Interviewer: What is the target?

Designer: It is a transmembrane anti-sigma factor from Mycobacteriaceae, possibly just one domain of the protein.

Interviewer: And what is the site like? Here are the sequences.

Target: MDCIELVELVTAYLDGSLDPQTRARFDLHLLDCDGCENYLQQFRVTIDTVGRITHEQIDPEFRGRLLRAFRNWR

Starting minibinder, 82 residues: SPEAVKLYIEYLELVRKKAEEDGDKSSAKIVKQQKDSLEKLLKNPKPENKAKIEFSEFRFKQLVKYLAKKGKGDLGKIFAEQ

Predicted complex (target, then binder):
């Protein structure tokens, strides 16, 4: 498993959707790659923290830019 | 794209500020390190950094996709409703 594949699978990993063999490959990559372990840690921290941010704390101009980017990515 | 990474940097600053306000200094430090890394990447726009910029955009896209799927907080709900 390489870093690109890990990033492709990160959401399924967090949702518990990976089959046991793929999850084991993911876990082994985390042990061997500090960069991907740091990314997963950053991912978890970021999602948890964002869940506590209210819309009043978000600049409307920034929110609009972020929403436009998200729509372009779908 | 550099624009997507700039947006990621702004997003990470929002998260860092919230973690600081909540007293979660370890989370704020983790997020700041990522933000600083991306800022260095944009300052040095060499051809070898193009792949790193594209990979950083891909990582941000995955993060936003997950946020939208989970609908967490006001921002997550807005993305989920788009």
């Amino acid at each position: 498993m390489d870093c690109i594949e890990l990033v492709e699978l990160v959401t399924a990993y967090l949702d518990g959707s990976l089959d046991p063999q793929t999850r084991a490959r993911f876990d082994l990559h985390l042990l061997d790659c500090d960069g991907c372990e740091n990314y997963l840690q950053q991912f978890r921290v970021t999602i948890d923290t964002v869940g506590r941010i209210t819309h009043e704390q978000i600049d409307p101009e920034f929110r609009g830019r972020l929403l436009r980017a998200f729509r372009n990515w779908r | 794209s550099p624009e997507a990474v700039k947006l990621y940097i702004e997003y990470l600053e929002l998260v860092r500020k919230k973690a600081e306000e909540d007293g979660d200094k370890s989370s704020a430090k983790i997020v700041k390190q990522q933000k600083d890394s991306l800022e260095k990447l944009l300052k040095n726009p060499k051809p070898e950094n193009k792949a790193k910029i594209e990979f950083s955009e891909f990582r941000f896209k995955q993060l936003v996709k997950y946020l939208a799927k989970k609908g967490k907080g006001d921002l997550g709900k807005i993305f989920a409703e788009q």

Designer: The site is mostly helical. Its nonpolar residues include the target's V7, F43, I47, V50, F62, L66, F70 and W73, and its charged ones include D15, R52 and R65. Every structure and outcome here is a prediction, and none rests on a binding measurement. Each design is compared with the parent sequence, meaning the best one so far.

Interviewer: The first design is L63T/V64L, in the binder's third helix. How does it fare?

Designer: It is predicted to strengthen binding and becomes the parent sequence. Binder L63 lies against the target's F43, T46 and I47, while the smaller threonine reaches only I47. Position 64 keeps target W73 but leaves F70. Nearby, binder E57 gains a hydrogen bond to W73. The helix may settle more comfortably, though neither mutation can be credited alone.

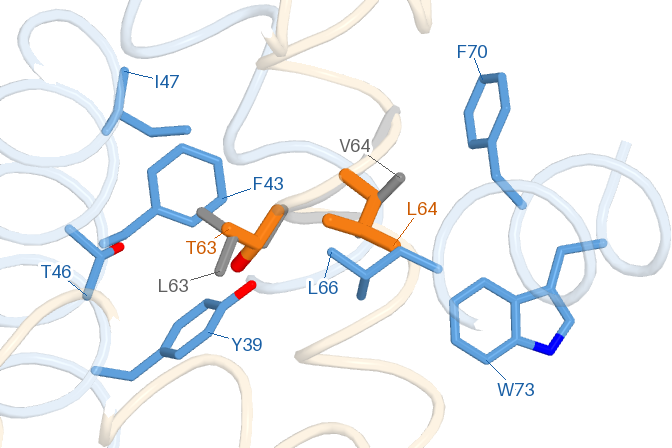
L63T/V64L near target F43, I47, F70 and W73, with old side chains gray, new ones orange and target residues blue. In every panel, a dashed line is a polar contact in that particular model; the discussion ignores those that don't recur across predictions.

Interviewer: What about F55K/F79Y?

Designer: That is a predicted loss. In the third helix, F55 covers the target's C3, I4 and V7, and lysine finds no lasting contact there. In the fourth, tyrosine keeps the same target neighbors as F79: L66, L67 and F70. Both mutations bring polar groups to nonpolar surfaces, so either could be responsible.

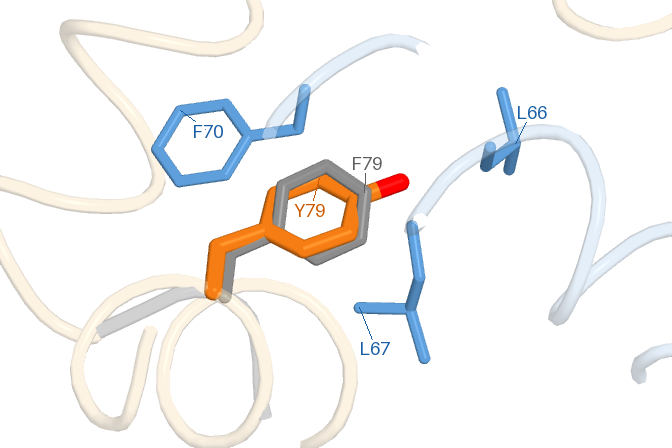
F79Y beside target L66, L67 and F70.

Interviewer: And Q62V, in the third helix?

Designer: The ranking is essentially unchanged, so the parent sequence stays. Glutamine touches target V7 and hydrogen-bonds to its backbone. Valine keeps only the packing, which suggests that the bond adds little.

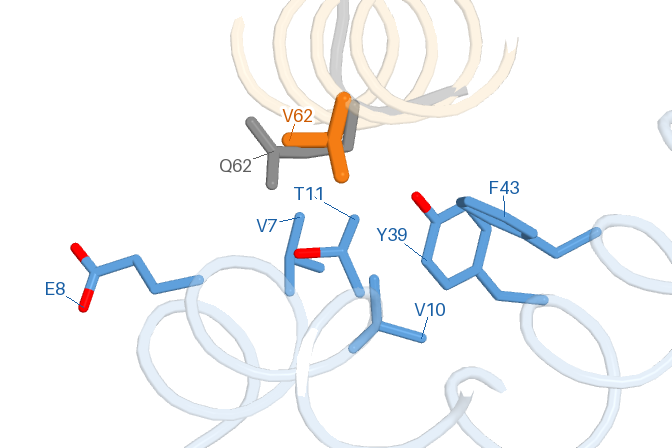
Q62V with target V7, T11, Y39 and F43.

Interviewer: How does K18E/K61H compare?

Designer: It ranks lower. K18, in the first helix, rests along the target's T49, R52 and I53. Glutamate loses the R52 contact despite its complementary charge, and hydrogen-bonds to target Q57 instead. Histidine at 61 stays on target W73. Lysine's long hydrocarbon stem may be useful at either position.

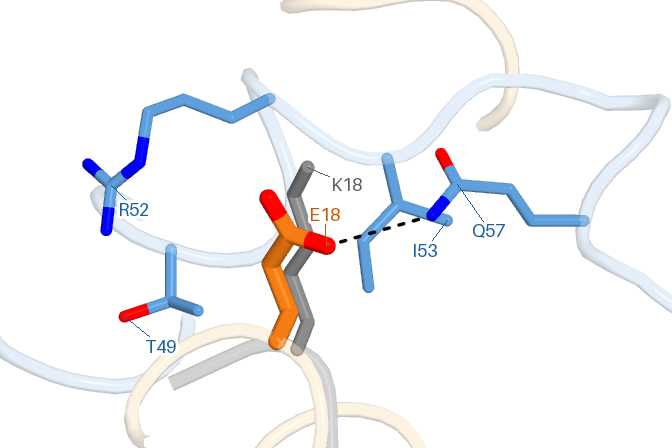
K18E among target T49, R52, I53 and Q57.

Interviewer: What happens with Y11F/K72L?

Designer: The pair is predicted to boost binding, and both mutations are carried forward. In the first helix, phenylalanine keeps tyrosine's contacts with target V50 and L66 and adds T46. Shedding a hydroxyl plausibly suits that largely nonpolar patch. In the loop, K72 gives up a salt bridge to target D48, and leucine only grazes the target's I47 and G51. The contacts make F11 the easier explanation, but its effect is not isolated.

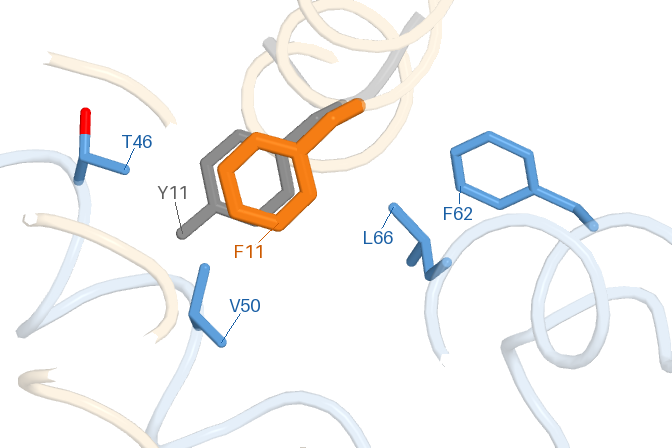
Y11F with target T46, V50, F62 and L66.

Interviewer: What does Q62A do?

Designer: It is predicted to be tolerated, with no advantage that would replace the parent sequence. Glutamine now simply leans on target V7, and alanine only brushes V7, Y39 and F43. Together with the valine result, this suggests that position 62 contributes little.

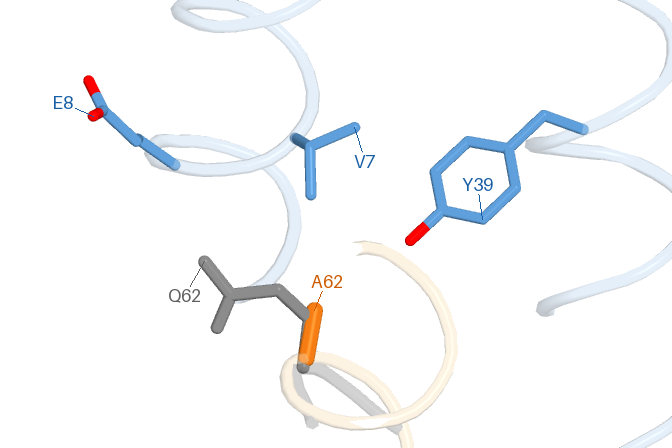
Q62A near target V7, E8 and Y39.

Interviewer: And R59M, in the same helix?

Designer: Predicted binding holds steady, and arginine stays. R59 touches the target's V7 and Y39 and hydrogen-bonds to Q42, whereas methionine retains only Y39. Neither the charge nor that bond appears essential.

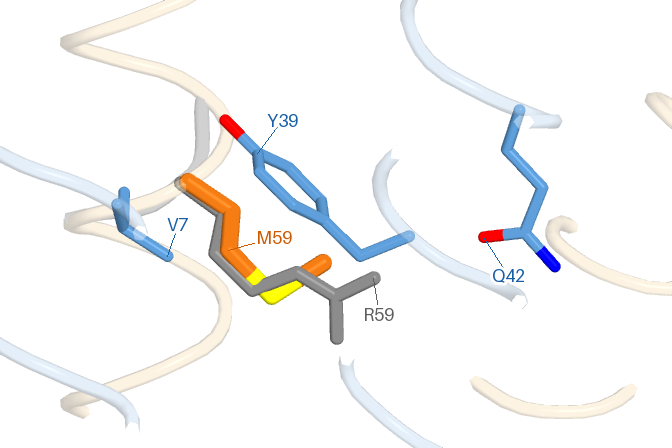
R59M with target V7, Y39 and Q42.

Interviewer: How about the charge reversal E21K, in the first helix?

Designer: It ranks level with the parent sequence and is not kept. Glutamate and lysine both just skim target Q57, so charge probably matters little at this edge of the interface.

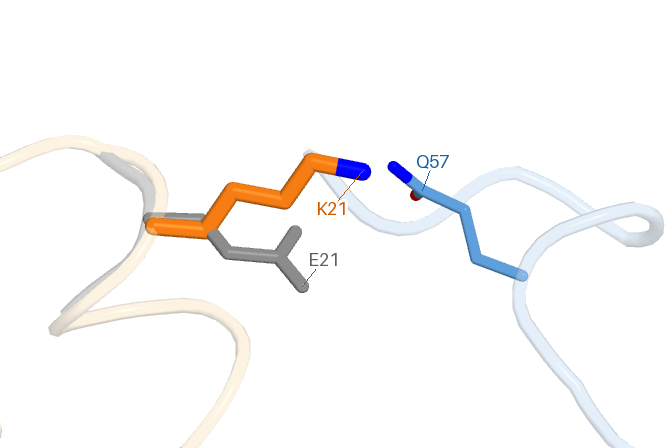
E21K beside target Q57.

Interviewer: Where does Q34T/Y66L land?

Designer: It is predicted to weaken binding. In the second helix, threonine touches target Q42 as glutamine does. In the third, Y66 spans the target's T11, L14, F43 and I47, and leucine no longer reaches L14. A broad aromatic ring may fill that space better, although Q34T could share the blame.

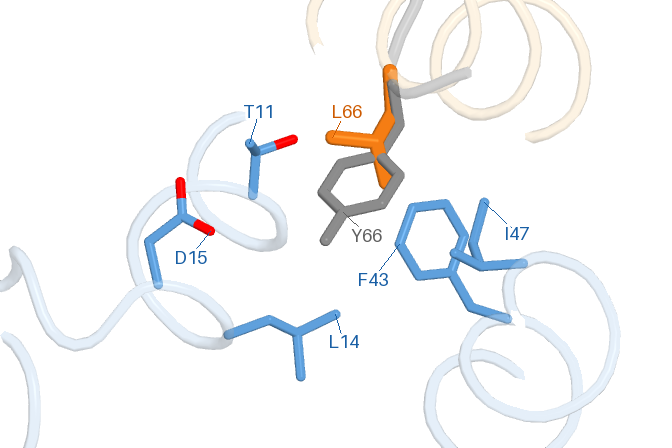
Y66L among target T11, L14, F43 and I47.

Interviewer: What is the outcome for K61H/G73L?

Designer: This design ranks lower. Leucine replaces a loop glycine that hardly meets the target, and it packs against the target's V50, I53 and I58. Histidine adds target F70 to its W73 contact. However, binder L64 loses W73, and binder E57 loses its hydrogen bond to that residue. The added bulk may shift the fit, or the loop may need glycine's flexibility. Histidine at 61 could also be costly, since the earlier design containing it ranks lower too.

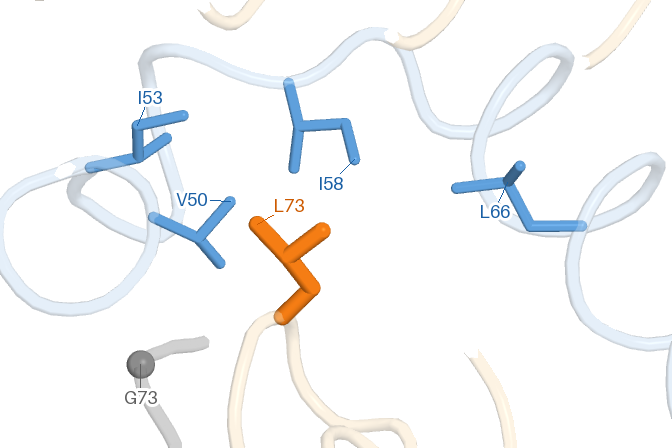
G73L near target V50, I53 and I58, with the old binder laid onto the new pose.

Interviewer: And L7M/L75F?

Designer: These mutations are predicted to diminish binding. Methionine in the first helix keeps the target's F62, R65 and L66 and adds A69. Phenylalanine in the fourth keeps leucine's target partners, V50, I58 and L66. Meanwhile, binder F11 loses target L66, and binder E57 loses target W73. Crowding around L66 is one possible reason.

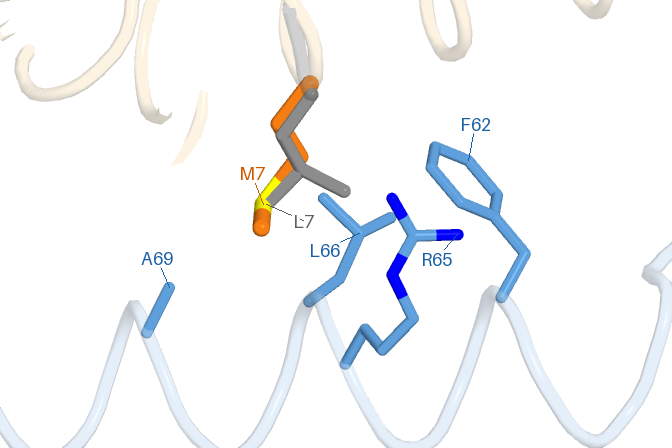
L7M with target F62, R65, L66 and A69.

Interviewer: What do the predictions say about A68W/Q82E?

Designer: The combination is predicted to be damaging. Tryptophan in the third helix touches target F70, as alanine already does, so its bulk brings no new partner. At the binder's C-terminus, glutamate turns a hydrogen bond with target R71 into a salt bridge, but loses the packing on F70 and a backbone hydrogen bond to R74. The new charge pair apparently cannot offset the other changes.

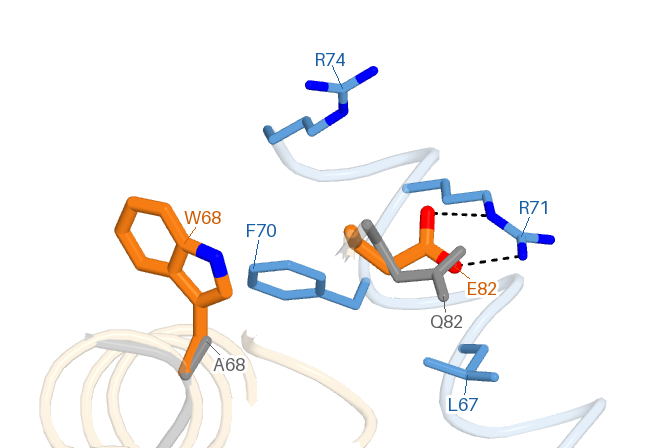
A68W/Q82E with target L67, F70, R71 and R74.

Interviewer: What about I9V, in the first helix?

Designer: There is no real predicted change, and isoleucine stays. Neither side chain makes a lasting contact with the target, so removing a methyl group leaves the interface as it is.

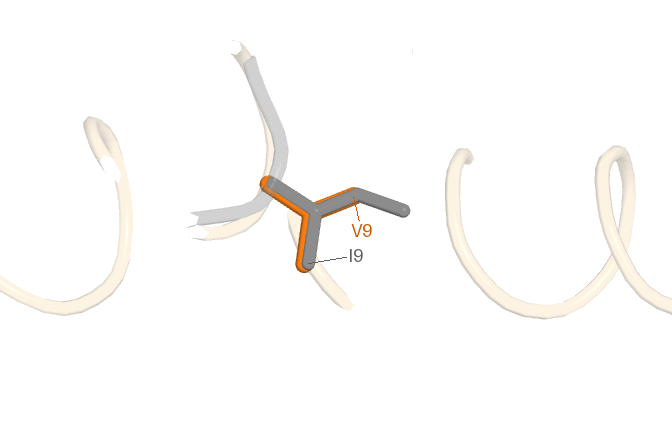
I9V, with no target residue close enough to be drawn.

Interviewer: How does F11L/L75Q do?

Designer: It brings a predicted loss. F11 lies against the target's T46, V50 and L66, while leucine touches only F62. Binder L75 covers the target's V50, I58 and L66, and the polar glutamine holds none of them. Both mutations withdraw packing from V50 and L66, which probably explains the result.

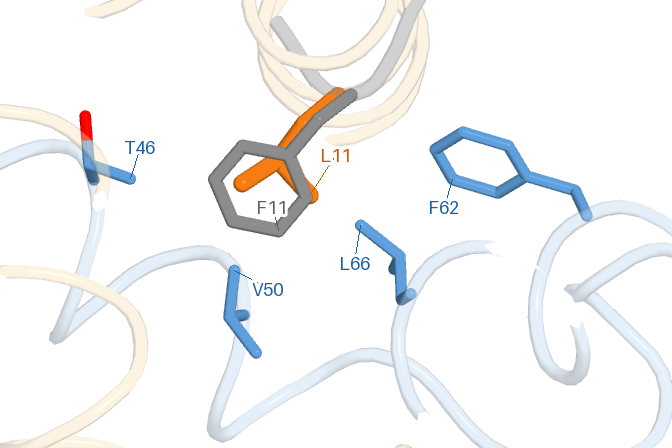
F11L with target T46, V50, F62 and L66.

Interviewer: And E10N, also in the first helix?

Designer: It is predicted to be tolerated, without displacing the parent sequence. The shorter, neutral asparagine stays against target F62 but gives up glutamate's salt bridge to R65. That bridge seems dispensable.

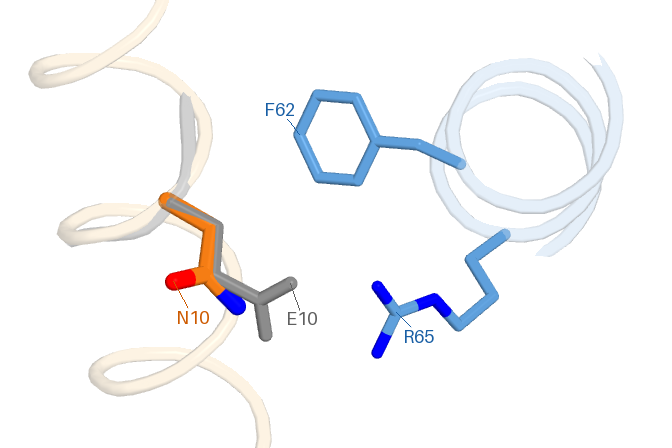
E10N beside target F62 and R65.

Interviewer: What does F79Y do by itself?

Designer: Alone, it is predicted to weaken binding. The ring still meets the target's L66, L67 and F70, but binder I78 loses target L67 and binder Q82 loses target F70. The hydroxyl may be awkward to accommodate on this nonpolar patch, unsettling its neighbors. It may also account for some of the predicted loss with F55K/F79Y.

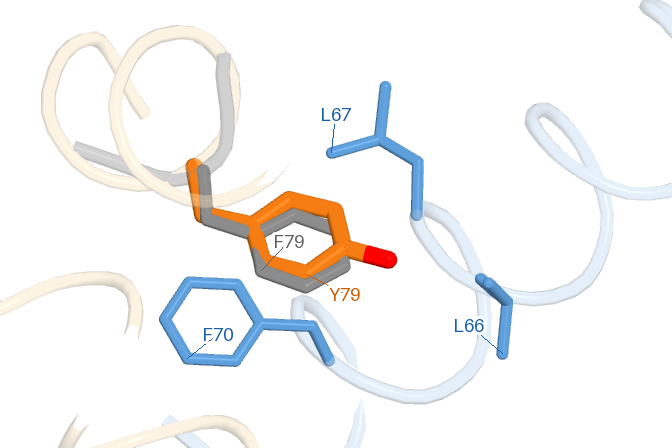
F79Y against target L66, L67 and F70.

Interviewer: What about E10Q?

Designer: It ranks about the same, so glutamate remains. Glutamine keeps the contact with target F62 and replaces the salt bridge to R65 with a hydrogen bond. As with asparagine, the negative charge appears unnecessary.

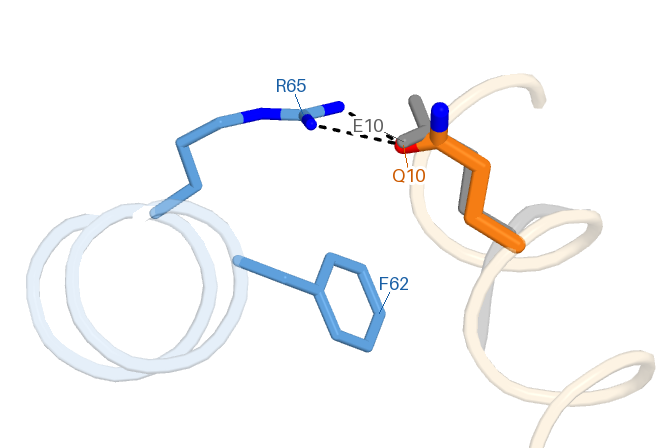
E10Q beside target F62 and R65.

Interviewer: How does F55Y/F58P turn out?

Designer: It is predicted to be damaging. Tyrosine at 55 keeps target I4 but loses C3 and V7. F58 rests on the target's V7 and E8, whereas proline scarcely reaches V7. Proline also lacks the backbone NH used in helical hydrogen bonding, so it may distort the third helix. The two effects cannot be separated.

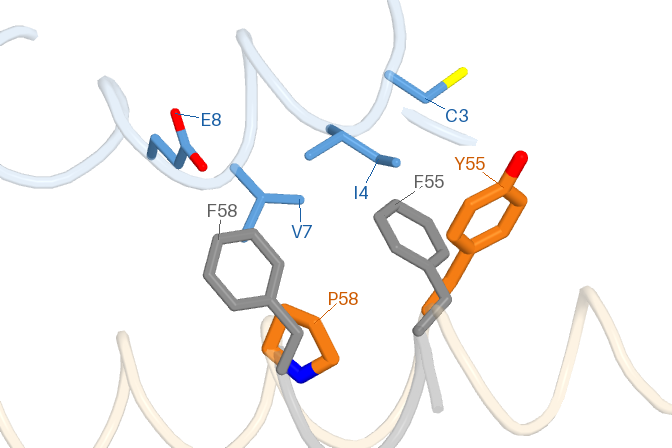
F55Y/F58P with target C3, I4, V7 and E8.

Interviewer: And K70H, toward the end of the third helix?

Designer: It is predicted to be advantageous and becomes the parent sequence. Lysine's salt bridge to target D15 gives way to a hydrogen bond from histidine, and binder D74 gains a backbone-to-backbone hydrogen bond with target I53. The more compact side chain may let the following loop sit closer, though the contacts do not establish the cause.

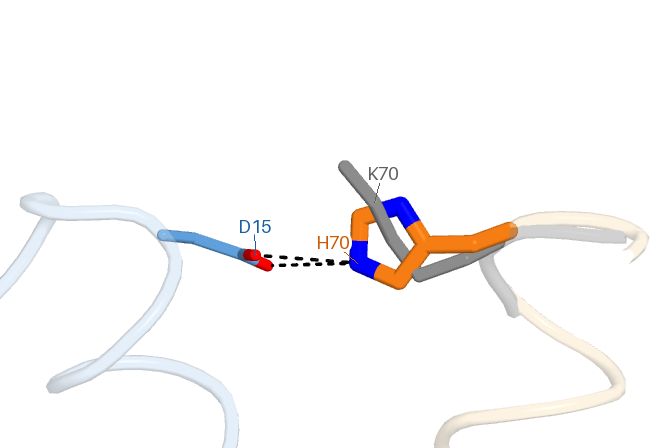
K70H beside target D15.

Interviewer: Which design is best overall?

Designer: The one carrying Y11F/L63T/V64L/K70H/K72L, which ranks far higher than the start and has a confidently predicted interface.

Its sequence is: SPEAVKLYIEFLELVRKKAEEDGDKSSAKIVKQQKDSLEKLLKNPKPENKAKIEFSEFRFKQTLKYLAKHGLGDLGKIFAEQ

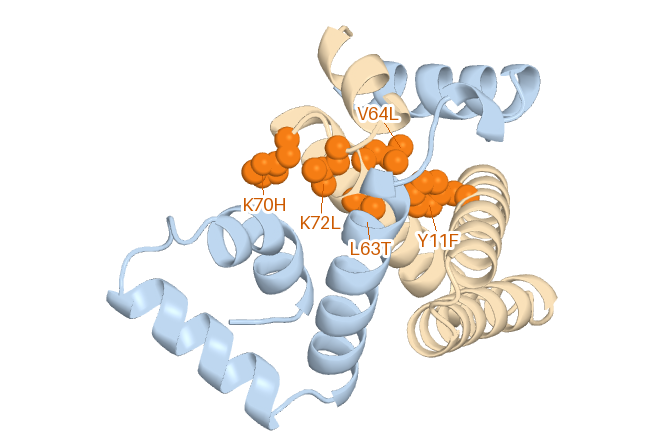
The final complex, with the target pale blue, the binder pale orange and side chains that differ from the start as orange spheres.

Interviewer: So what does this target want from a binder?

Designer: The predictions favor well-fitted nonpolar side chains across its helices. On the binder, that means phenylalanine at 11 and leucines at 7 and 75 around target L66. It means phenylalanine at 79 and leucine at 64 against target F70, with L64 also on W73. Phenylalanines at 55 and 58 cover target V7, and tyrosine at 66 reaches target L14, F43 and I47. Most of these preferences are inferred from paired mutations, as is the support for binder T63 and L72.

Among the polar positions, the predictions favor histidine at 70, facing target D15, and keeping the lysines at 18 and 61. Binder positions 9, 10, 21, 59 and 62 accept the substitutions tried.

The clearest thing to avoid is a hydroxyl on the ring at 79. The paired designs also argue against polar replacements at 55 and 75, proline at 58, and extra bulk at 68, 73 and 75. An added contact or salt bridge does not guarantee a predicted gain if the surrounding fit suffers.